The starting design is a 92-residue minibinder that sits against an EVE domain-containing protein from Actinomycetes, using its first, third and fourth helices and the loop between the latter two. All structures here are models, and every verdict on binding is computed from them rather than measured.

Target sequence: MGCGEAPAREEAVAPERAWLGVVSADHARRASRYGWIQLNHGDRRNLVRLRRGDGFVFYSPTEHRGGREKLRAFTALGTVADDEPRLADEVVDMGERGTLRPWRRTVDFLPVHAVALHAVTHELLLTRDRNWGYQLRFGLVPLAVADFEVLRGAMER

Starting binder: GMTKEQFERSVDYLAEVLKGDKKGIRLFKKAKKFAEKNDEEGAKKTFIKLFVYFDKHIEIDDLEEYTEEEYEELFKDLDLKDFIKIILKKLE

Here is the predicted structure of the unmutated complex.
Amino acid sequence: MGCGEAPAREEAVAPERAWLGVVSADHARRASRYGWIQLNHGDRRNLVRLRRGDGFVFYSPTEHRGGREKLRAFTALGTVADDEPRLADEVVDMGERGTLRPWRRTVDFLPVHAVALHAVTHELLLTRDRNWGYQLRFGLVPLAVADFEVLRGAMER
Amino acid sequence: GMTKEQFERSVDYLAEVLKGDKKGIRLFKKAKKFAEKNDEEGAKKTFIKLFVYFDKHIEIDDLEEYTEEEYEELFKDLDLKDFIKIILKKLE
């Protein structure tokens, strides 16, 4: 009565829903380092749409906020790990918006690398519509689970 | 054409970015005046200028700013009177 099998690898559970958040790449790196997301200059409105277990991916049109250097890459990916938005413990200088405590969600980010949009654009449902880029200005976009899985596969390589 | 979800998100977007933006508010009111006179083309053209203005002044840049032609296609079946009315309610 031995234990002769190698330990089974833990398989990731596919989420039932997924989302795309739009931030600069430097923002995505900070967020993934600390395990949170912040959208729309610290606003709560989009964050209430997220549920624990939702897949989440950052898309970064630029390297730096307000910068002109184009990137157009998926830059971080994970799973929403809390039940509700919470105010940050810190007060943050939001520039012209003044100082405030931003709203955040906790996300368990995977160890992934950035993937250029052009490398996966033909595999994504997201990019099939001619108007797909219009909705990026909203900061949070519903994402098909199939697209999330394509992105996870590409970004984990 | 704009989907129903895009319509609803666009209302929220404009209501937010118009707050405290004097030039944006001026363009929005101009589009409203054209719509009130049943000048659909004037309203649409002015409304497109409003979106182009915000594309250049919102820090979500390099999303490949939409051209006037792309906005024309996006808005082609949009009831501008209804859209403007709903945005006004959000601005209250």
């Amino acid at each position: 009565m031995g234990c002769g099998e190698a330990p089974a690898r833990e398989e990731a559970v596919a989420p039932e829903r997924a989302w795309l958040g739009v931030v600069s790449a430097d923002h995505a790196r900070r967020a993934s380092r600390y395990g949170w997301i912040q959208l729309n200059h610290g606003d709560r409105r989009n964050l209430v749409r997220l549920r624990r277990g939702d897949g989440f991916v950052f898309y970064s049109p630029t390297e730096h906020r307000g910068g002109r250097e184009k990137l157009r890459a998926f830059t971080a990916l994970g799973t929403v790990a809390d039940d509700e938005p919470r105010l940050a413990d810190e007060v943050v200088d939001m520039g012209e918006r003044g100082t405030l405590r931003p709203w955040r969600r906790t996300v368990d980010f995977l160890p992934v690398h950035a993937v250029a949009l052009h490398a996966v654009t033909h595999e994504l449902l997201l990019t099939r519509d001619r108007n797909w880029g219009y909705q990026l200005r909203f900061g949070l976009v519903p994402l098909a689970v199939a697209d999330f899985e394509v992105l996870r596969g590409a970004m984990e390589r | 054409g704009m989907t129903k979800e895009q319509f609803e998100r666009s209302v929220d977007y404009l209501a937010e970015v118009l707050k405290g933006d004097k030039k944006g508010i001026r363009l929005f009111k101009k589009a409203k005046k054209f719509a009130e006179k049943n000048d659909e083309e004037g309203a649409k053209k002015t409304f497109i200028k409003l979106f182009v203005y915000f594309d250049k002044h919102i820090e979500i840049d390099d999303l490949e700013e939409y051209t006037e032609e792309e906005y024309e296609e996006l808005f082609k079946d949009l009831d501008l009177k209804d859209f403007i009315k709903i945005i006004l309610k959000k601005l209250e």

The interface centers on a target helix bearing Tyr134, Arg137 and Phe138. Binder Met2, Gln6, Phe51, Tyr66, Tyr71 and Leu74 surround Tyr134, and Ser10 hydrogen-bonds to it. Binder Asp55, Glu64 and Glu73 form salt bridges with target Arg137, Arg72 and Arg130, respectively.

Round 1 tries Y13D and L74T. Binder Tyr13 rests on target Arg137 and Phe138, and Leu74 on target Asn131 and Tyr134. Looking at this pair, the predicted binding verdict is unfavorable. The variant cannot be placed reliably, perhaps because both patches lose nonpolar surface.

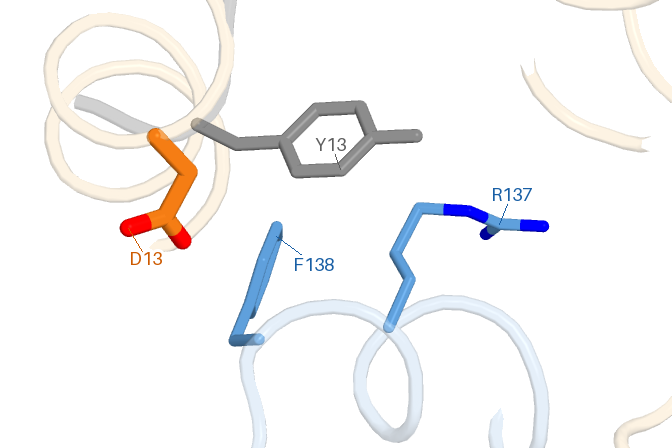
Y13D beside target Arg137 and Phe138, with the old side chain gray, the new one orange and target residues blue. Only one of the repeated predictions is pictured each time, with dashes for its possible hydrogen bonds; the description keeps to bonds found in a majority of the models.

Round 2 makes R9Q and L74V. Binder Arg9, in helix 1, touches target Phe138 and bonds to the Leu140 backbone, close to target Arg49; Leu74 lies on target Asn131 and Tyr134. In summary, the prediction is an improvement, and this becomes the baseline. Gln9 keeps the Phe138 contact, and Val74 keeps both of leucine's partners. Relief of repulsion from Arg49 may contribute, as may the smaller side chain at 74.

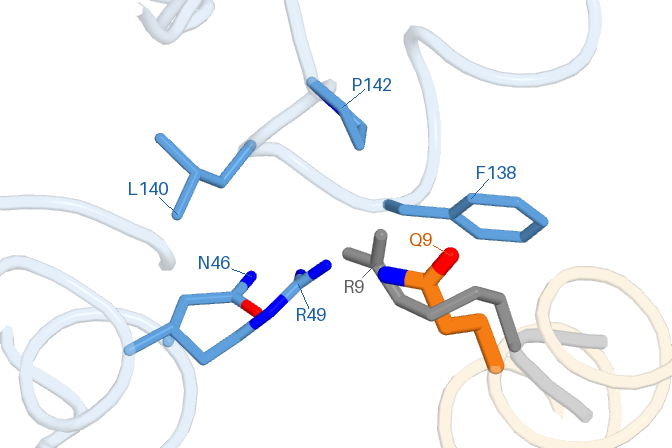
R9Q among target Arg49, Phe138 and Leu140.

Round 3 combines Q9R, S10L and E65A. Binder Gln9 touches target Phe138, Ser10 bonds to target Tyr134, and loop residue Glu65 has no stable partner. On a quick pass, the set seems to hurt predicted binding. Arg9 bonds to target Asn46 but again faces Arg49, while Leu10 trades the hydrogen bond for contact with Phe138. Binder Phe51 and Tyr71 also leave Tyr134, suggesting a loosened central patch.

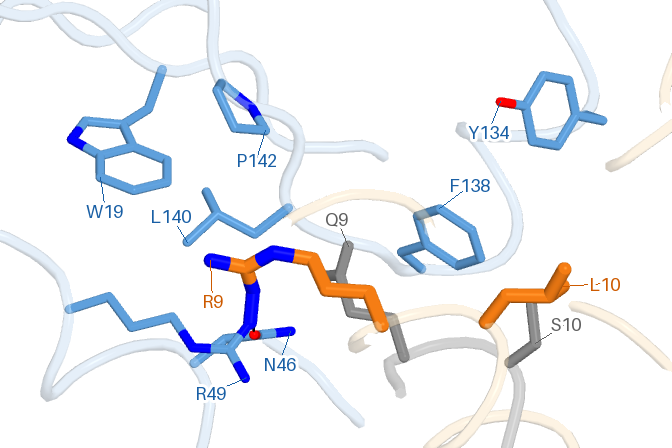
Q9R and S10L with target Asn46, Arg49, Tyr134 and Phe138.

Round 4 pairs S10L with V74L, replacing the serine bonded to target Tyr134 and the valine against target Asn131 and Tyr134. The variant is predicted to lose a great deal of affinity. With no dependable placement on the target, its contacts cannot explain why.

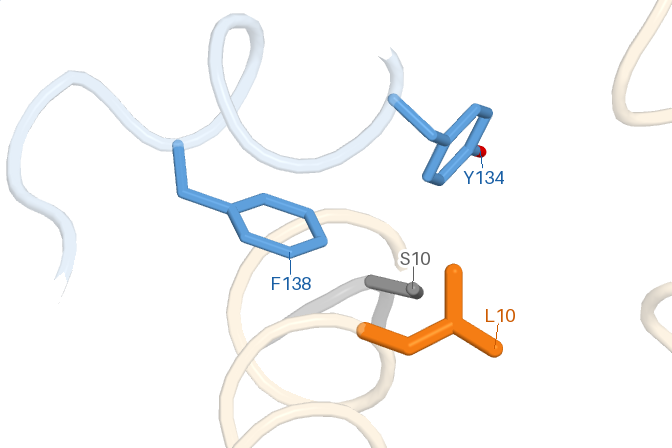
S10L beside target Tyr134 and Phe138.

Round 5 puts I58V and E59K in the binder's loop. Ile58 has no lasting contact, and Glu59 sits near the like charge of target Glu96. The modeled variant engages the target about as strongly as the baseline does, and is not kept. Lys59 only grazes target His41 and Glu96, probably too lightly to matter.

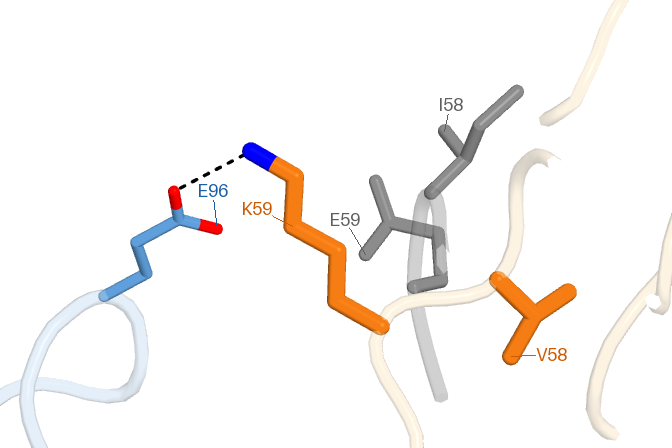
E59K and I58V with target Glu96.

Round 6 lengthens two binder acids through D55E and D62E. Asp55, in helix 3, pairs with target Arg137, and loop residue Asp62 touches target Val23 and Ser24. The computed outcome for binding is a decline. Glu55 keeps the salt bridge and Glu62 additionally reaches target Pro61 and Arg65, so the contacts do not account for the loss.

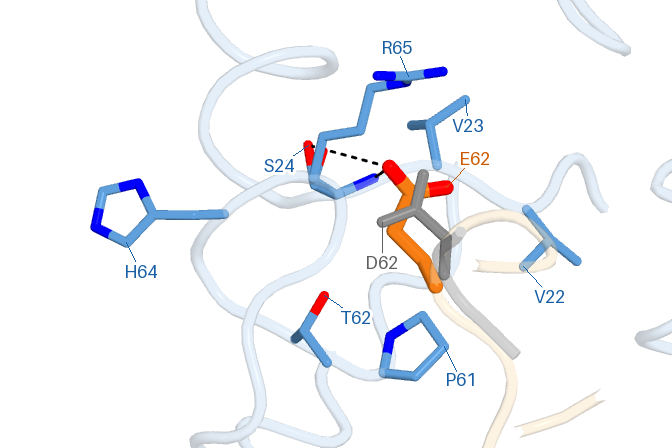
D62E near target Val23, Ser24, Pro61 and Arg65.

Round 7 brings G20D, K37N and V74L. Binder Gly20, in a loop, and Lys37, in helix 2, have no regular target partners; Val74 meets target Asn131 and Tyr134. For this trio, the predicted verdict is unfavorable. Leu74 touches the same residues as valine, leaving the cause unclear.

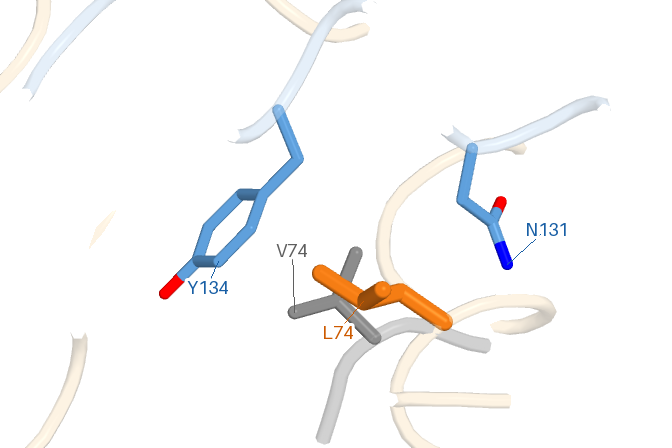
V74L against target Asn131 and Tyr134.

Round 8 couples H57N with V74L. Binder His57, in helix 3, holds no target residue, while Val74 lies on target Asn131 and Tyr134. The prediction amounts to a large setback. Neither position changes partners, so the reason is not visible, though the recurrence of Leu74 in losing variants suggests that valine fits better.

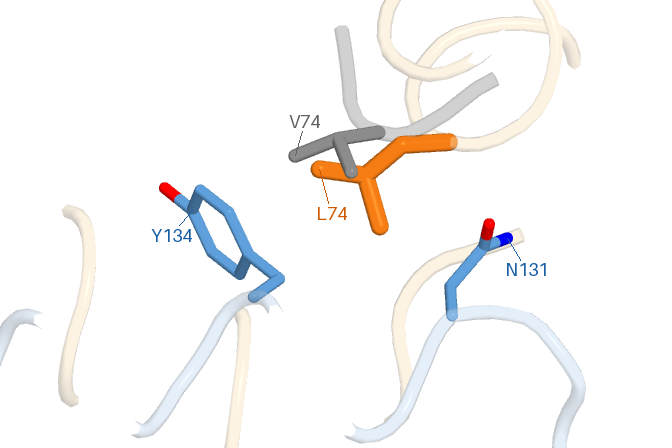
V74L with target Asn131 and Tyr134.

Round 9 tests Q6V and F47M. Binder Gln6, in helix 1, now only brushes target Gln135 and Phe138, and Phe47, in helix 3, makes no sustained contact. At a glance, the pair seems to help modeled binding, and it joins the baseline. Val6 nestles against target Tyr134, Gln135 and Phe138, although binder Met2 leaves Tyr134. A compact nonpolar group plausibly suits this aromatic patch, but Met47 may share the credit.

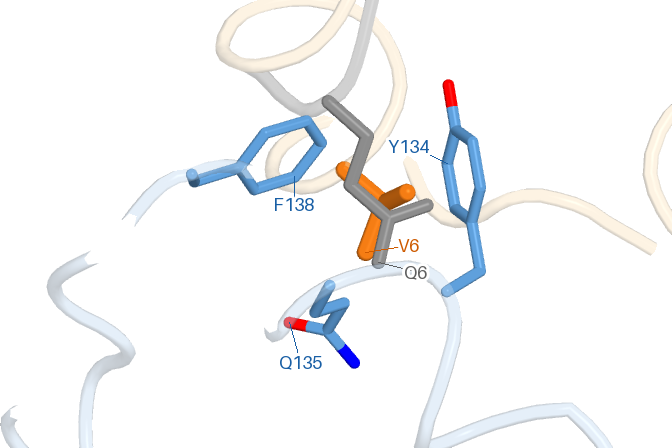
Q6V among target Tyr134, Gln135 and Phe138.

Round 10 makes D61G, Y66W and E73T. In the binder's loop, Asp61 pairs with target Arg65, and Tyr66 lies on target Gly133 and Tyr134, bonding to the latter's backbone. Glu73, in helix 4, skims target Arg130 and Asn131. This variant loses predicted affinity. Thr73 bonds to Asn131, but Gly61 cannot form the salt bridge and Trp66 packs without the backbone bond; those losses may outweigh the gain.

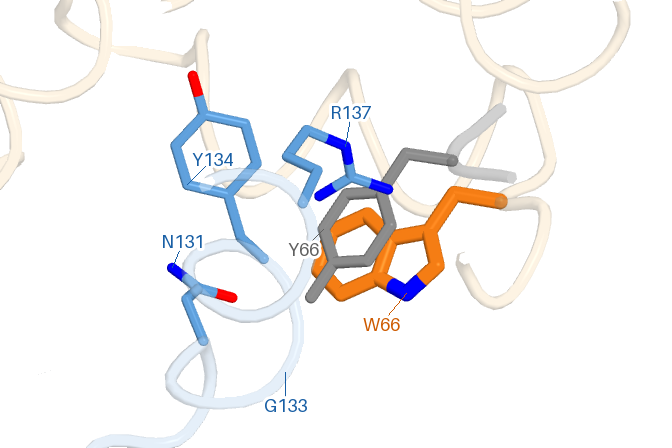
Y66W beside target Gly133 and Tyr134.

Round 11 alters the loop with I58H, E59N and I60E. In the current baseline, binder Glu59 pairs with target Arg65, while neither isoleucine has a firm contact. The variant is predicted to engage the target more strongly than the baseline does, and replaces it. Glu60 hydrogen-bonds to target His41 and forms salt bridges with target Arg65 and Arg97. Binder His58 and Asn59 stay unengaged, and Asp61 loses its bridge to Arg65. An acid at 60 appears well placed for this basic patch.

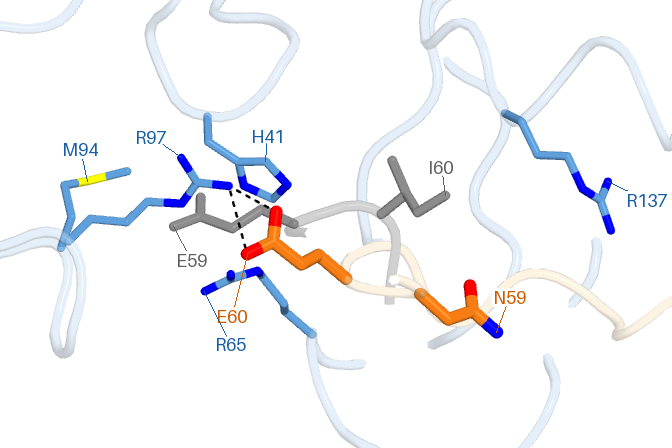
I60E and E59N near target His41, Arg65 and Arg97.

Round 12 introduces E5D, Q9R and E60K. Binder Glu5 pairs with target Arg49 and touches Pro142, Gln9 meets target Phe138, and Glu60 holds target His41, Arg65 and Arg97. The expected result for binding is a decline. Asp5 keeps its bridge but loses Pro142, Arg9 returns beside Arg49, and Lys60 finds no partner. Added positive charge probably suits these basic surfaces poorly.

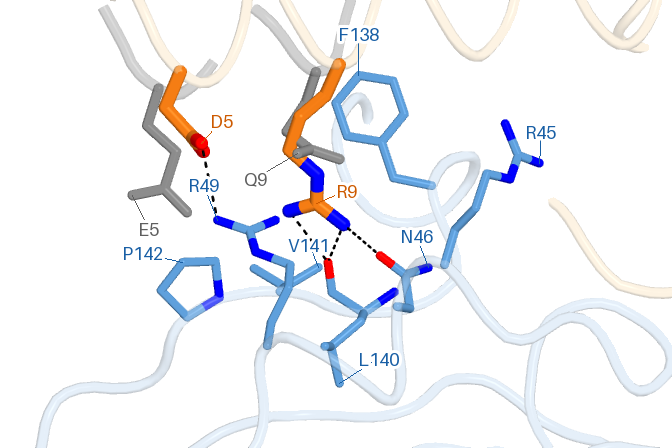
Q9R and E5D with target Arg49, Phe138 and Pro142.

Round 13 applies V6D, E60S and V74L. Binder Val6 touches target Gln135 and Phe138, Glu60 occupies the basic patch at target His41, and Val74 meets target Asn131 and Tyr134. Taking these together, the computed verdict is strongly unfavorable. No trustworthy arrangement emerges, so a charge beside Phe138 and the removal of Glu60's salt bridges are only possible causes.

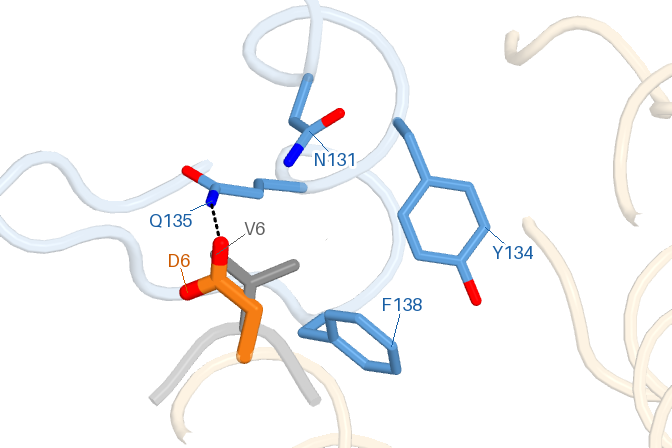
V6D with target Tyr134, Gln135 and Phe138.

Round 14 changes loop neighbors through E64D and E65R. Binder Glu64 pairs with target Arg72 and bonds through its backbone to target Arg137, which Glu65 just reaches. In short, a large setback is predicted. Asp64 bridges target Lys70 and Arg72 but lacks the backbone bond, Arg65 has no settled contact, and binder Val6 leaves target Phe138. The lost bond and the charge reversal near an arginine-rich surface may both count.

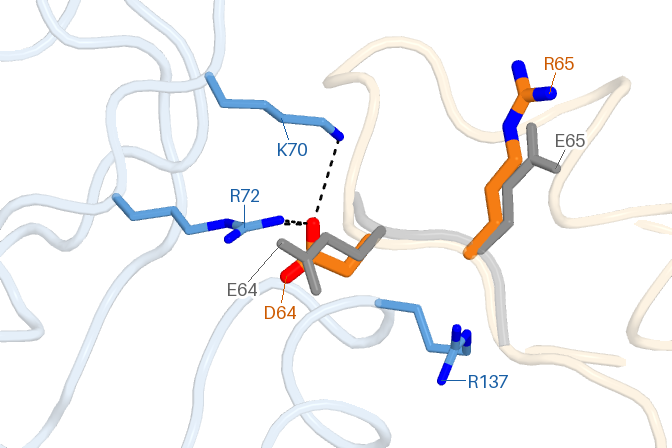
E64D and E65R near target Lys70, Arg72 and Arg137.

Round 15 places Q9N and S10L in helix 1, where Gln9 touches target Phe138 and Ser10 bonds to target Tyr134. On a quick reading, these substitutions seem to hurt predicted binding badly. Asn9 bonds to target Arg49 and the Leu140 backbone, and Leu10 rests on Phe138. The serine's hydrogen bond disappears, along with binder Glu5's salt bridge and some packing by Val6 and Phe51, which likely costs more than the new contacts return.

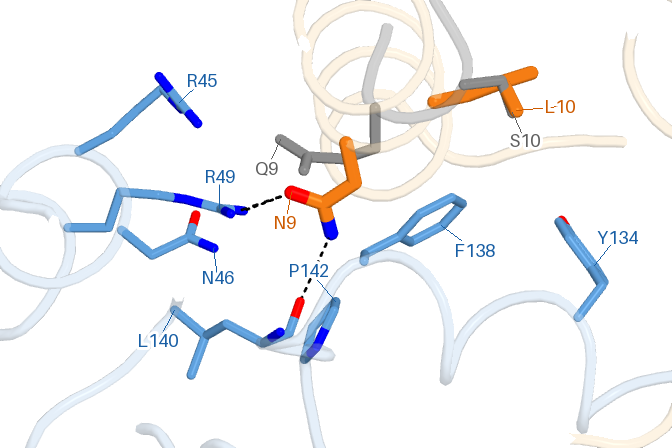
Q9N and S10L among target Arg49, Tyr134, Phe138 and Leu140.

Round 16 tries V6Q, D62F and V74L. Binder Val6 lies on target Gln135 and Phe138, Asp62 on target Thr62 and Gly66, and Val74 on target Asn131 and Tyr134. The variant's modeled affinity falls sharply. Gln6 bonds to Tyr134, Phe62 lies along target Gly66 to Arg68, and Leu74 keeps valine's partners. Binder Glu5 loses its salt bridge and Ser10 its hydrogen bond, suggesting that helix 1 is seated less well.

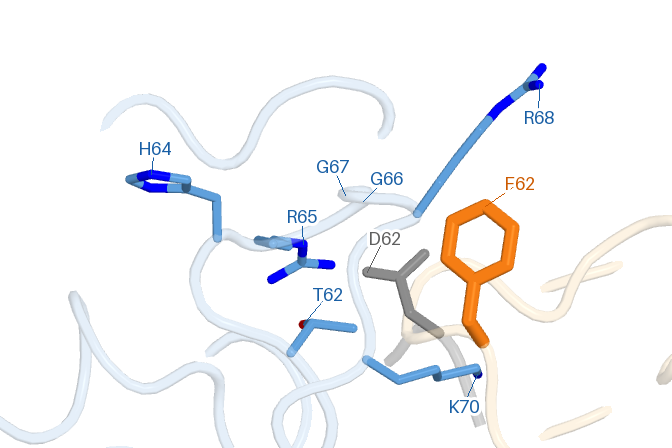
D62F along target Thr62, Gly66, Gly67 and Arg68.

Round 17 makes K29L and F51M. Binder Lys29, in helix 2, has no consistent target contact, and Phe51, in helix 3, leans on target Tyr134. The variant is computed to engage the target more strongly than the baseline does, and is carried forward. Met51 still touches Tyr134, Leu29 stays unengaged, and binder Asp61 gains contact with target Val22. Flexible methionine may fit the ring better, but the two substitutions are not separated.

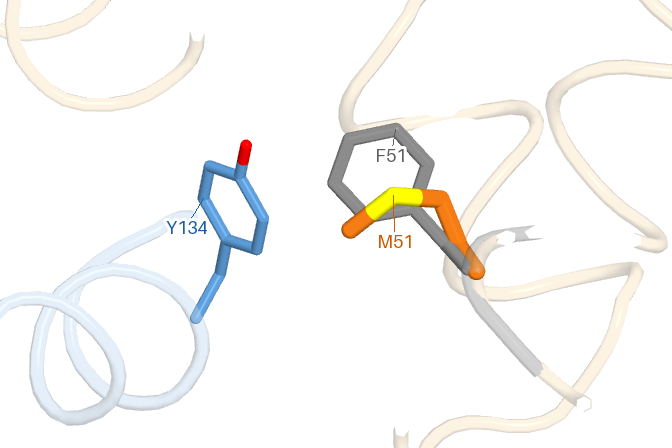
F51M against target Tyr134.

Round 18 combines S10M, E73R and V74S. Binder Ser10 bonds to target Tyr134, Val74 rests on that residue, and Glu73 pairs with target Arg130. The predicted outcome for binding is a steep decline. The binder shifts, with Met10 on target Tyr134 and Phe138, Arg73 scarcely reaching Arg130, and Ser74 bonding to target Asn131. Losing a hydrogen bond, a charge pair and nonpolar packing together is a plausible cause.

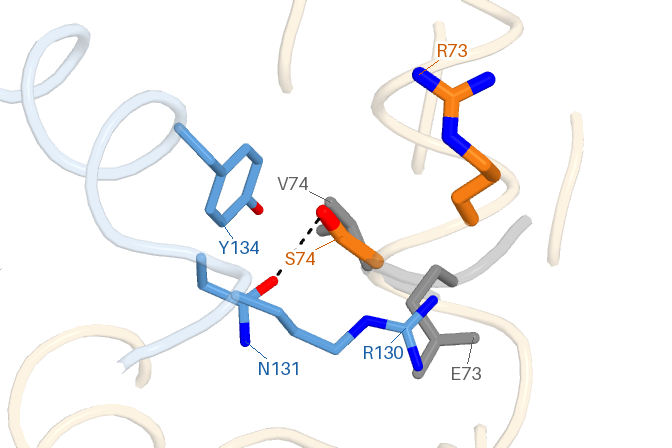
V74S and E73R beside target Arg130, Asn131 and Tyr134.

The best design overall comes from round 17 and is predicted to bind far better than the start, with a confidently modeled interface. It carries Q6V, R9Q, K29L, F47M, F51M, I58H, E59N, I60E and L74V.

Final binder: GMTKEVFEQSVDYLAEVLKGDKKGIRLFLKAKKFAEKNDEEGAKKTMIKLMVYFDKHHNEDDLEEYTEEEYEEVFKDLDLKDFIKIILKKLE

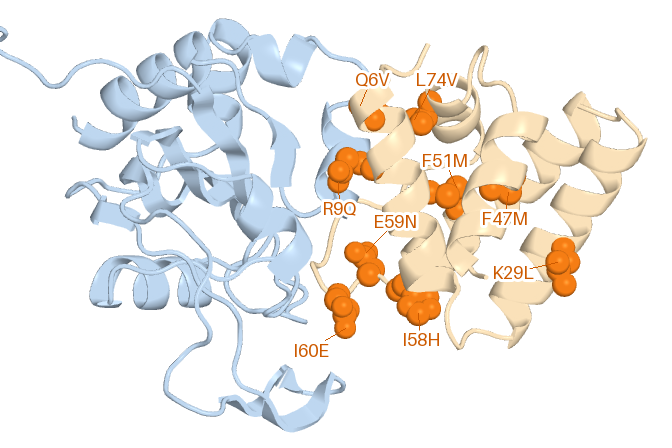
The whole final complex, with the target pale blue, the binder pale orange and side chains that differ from the start as orange spheres.

The predictions favor a binder that closely surrounds target Tyr134 and covers neighboring Arg137 and Phe138. On the binder, that means compact valines at 6 and 74, a small hydrogen-bonding serine at 10, neutral glutamine at 9, methionine at 51, and tyrosines at 13, 66 and 71, with Leu63 adding nonpolar contact. Around this center they favor binder acids facing target bases: Glu5 to Arg49, Asp55 to Arg137, Glu60 to His41 and Arg97, Glu64 to Lys70 and Arg72, and Glu73 to Arg130.

They disfavor positive charge at binder positions 9, 60, 65 and 73, bulk at 10, acids at 6 and 13, and leucine or polar residues at 74. Even swaps between aspartate and glutamate appear only in variants predicted to bind less well. Because every round changes several residues, these preferences are inferred from combinations, and are firmest where they recur, at 9, 10 and 74.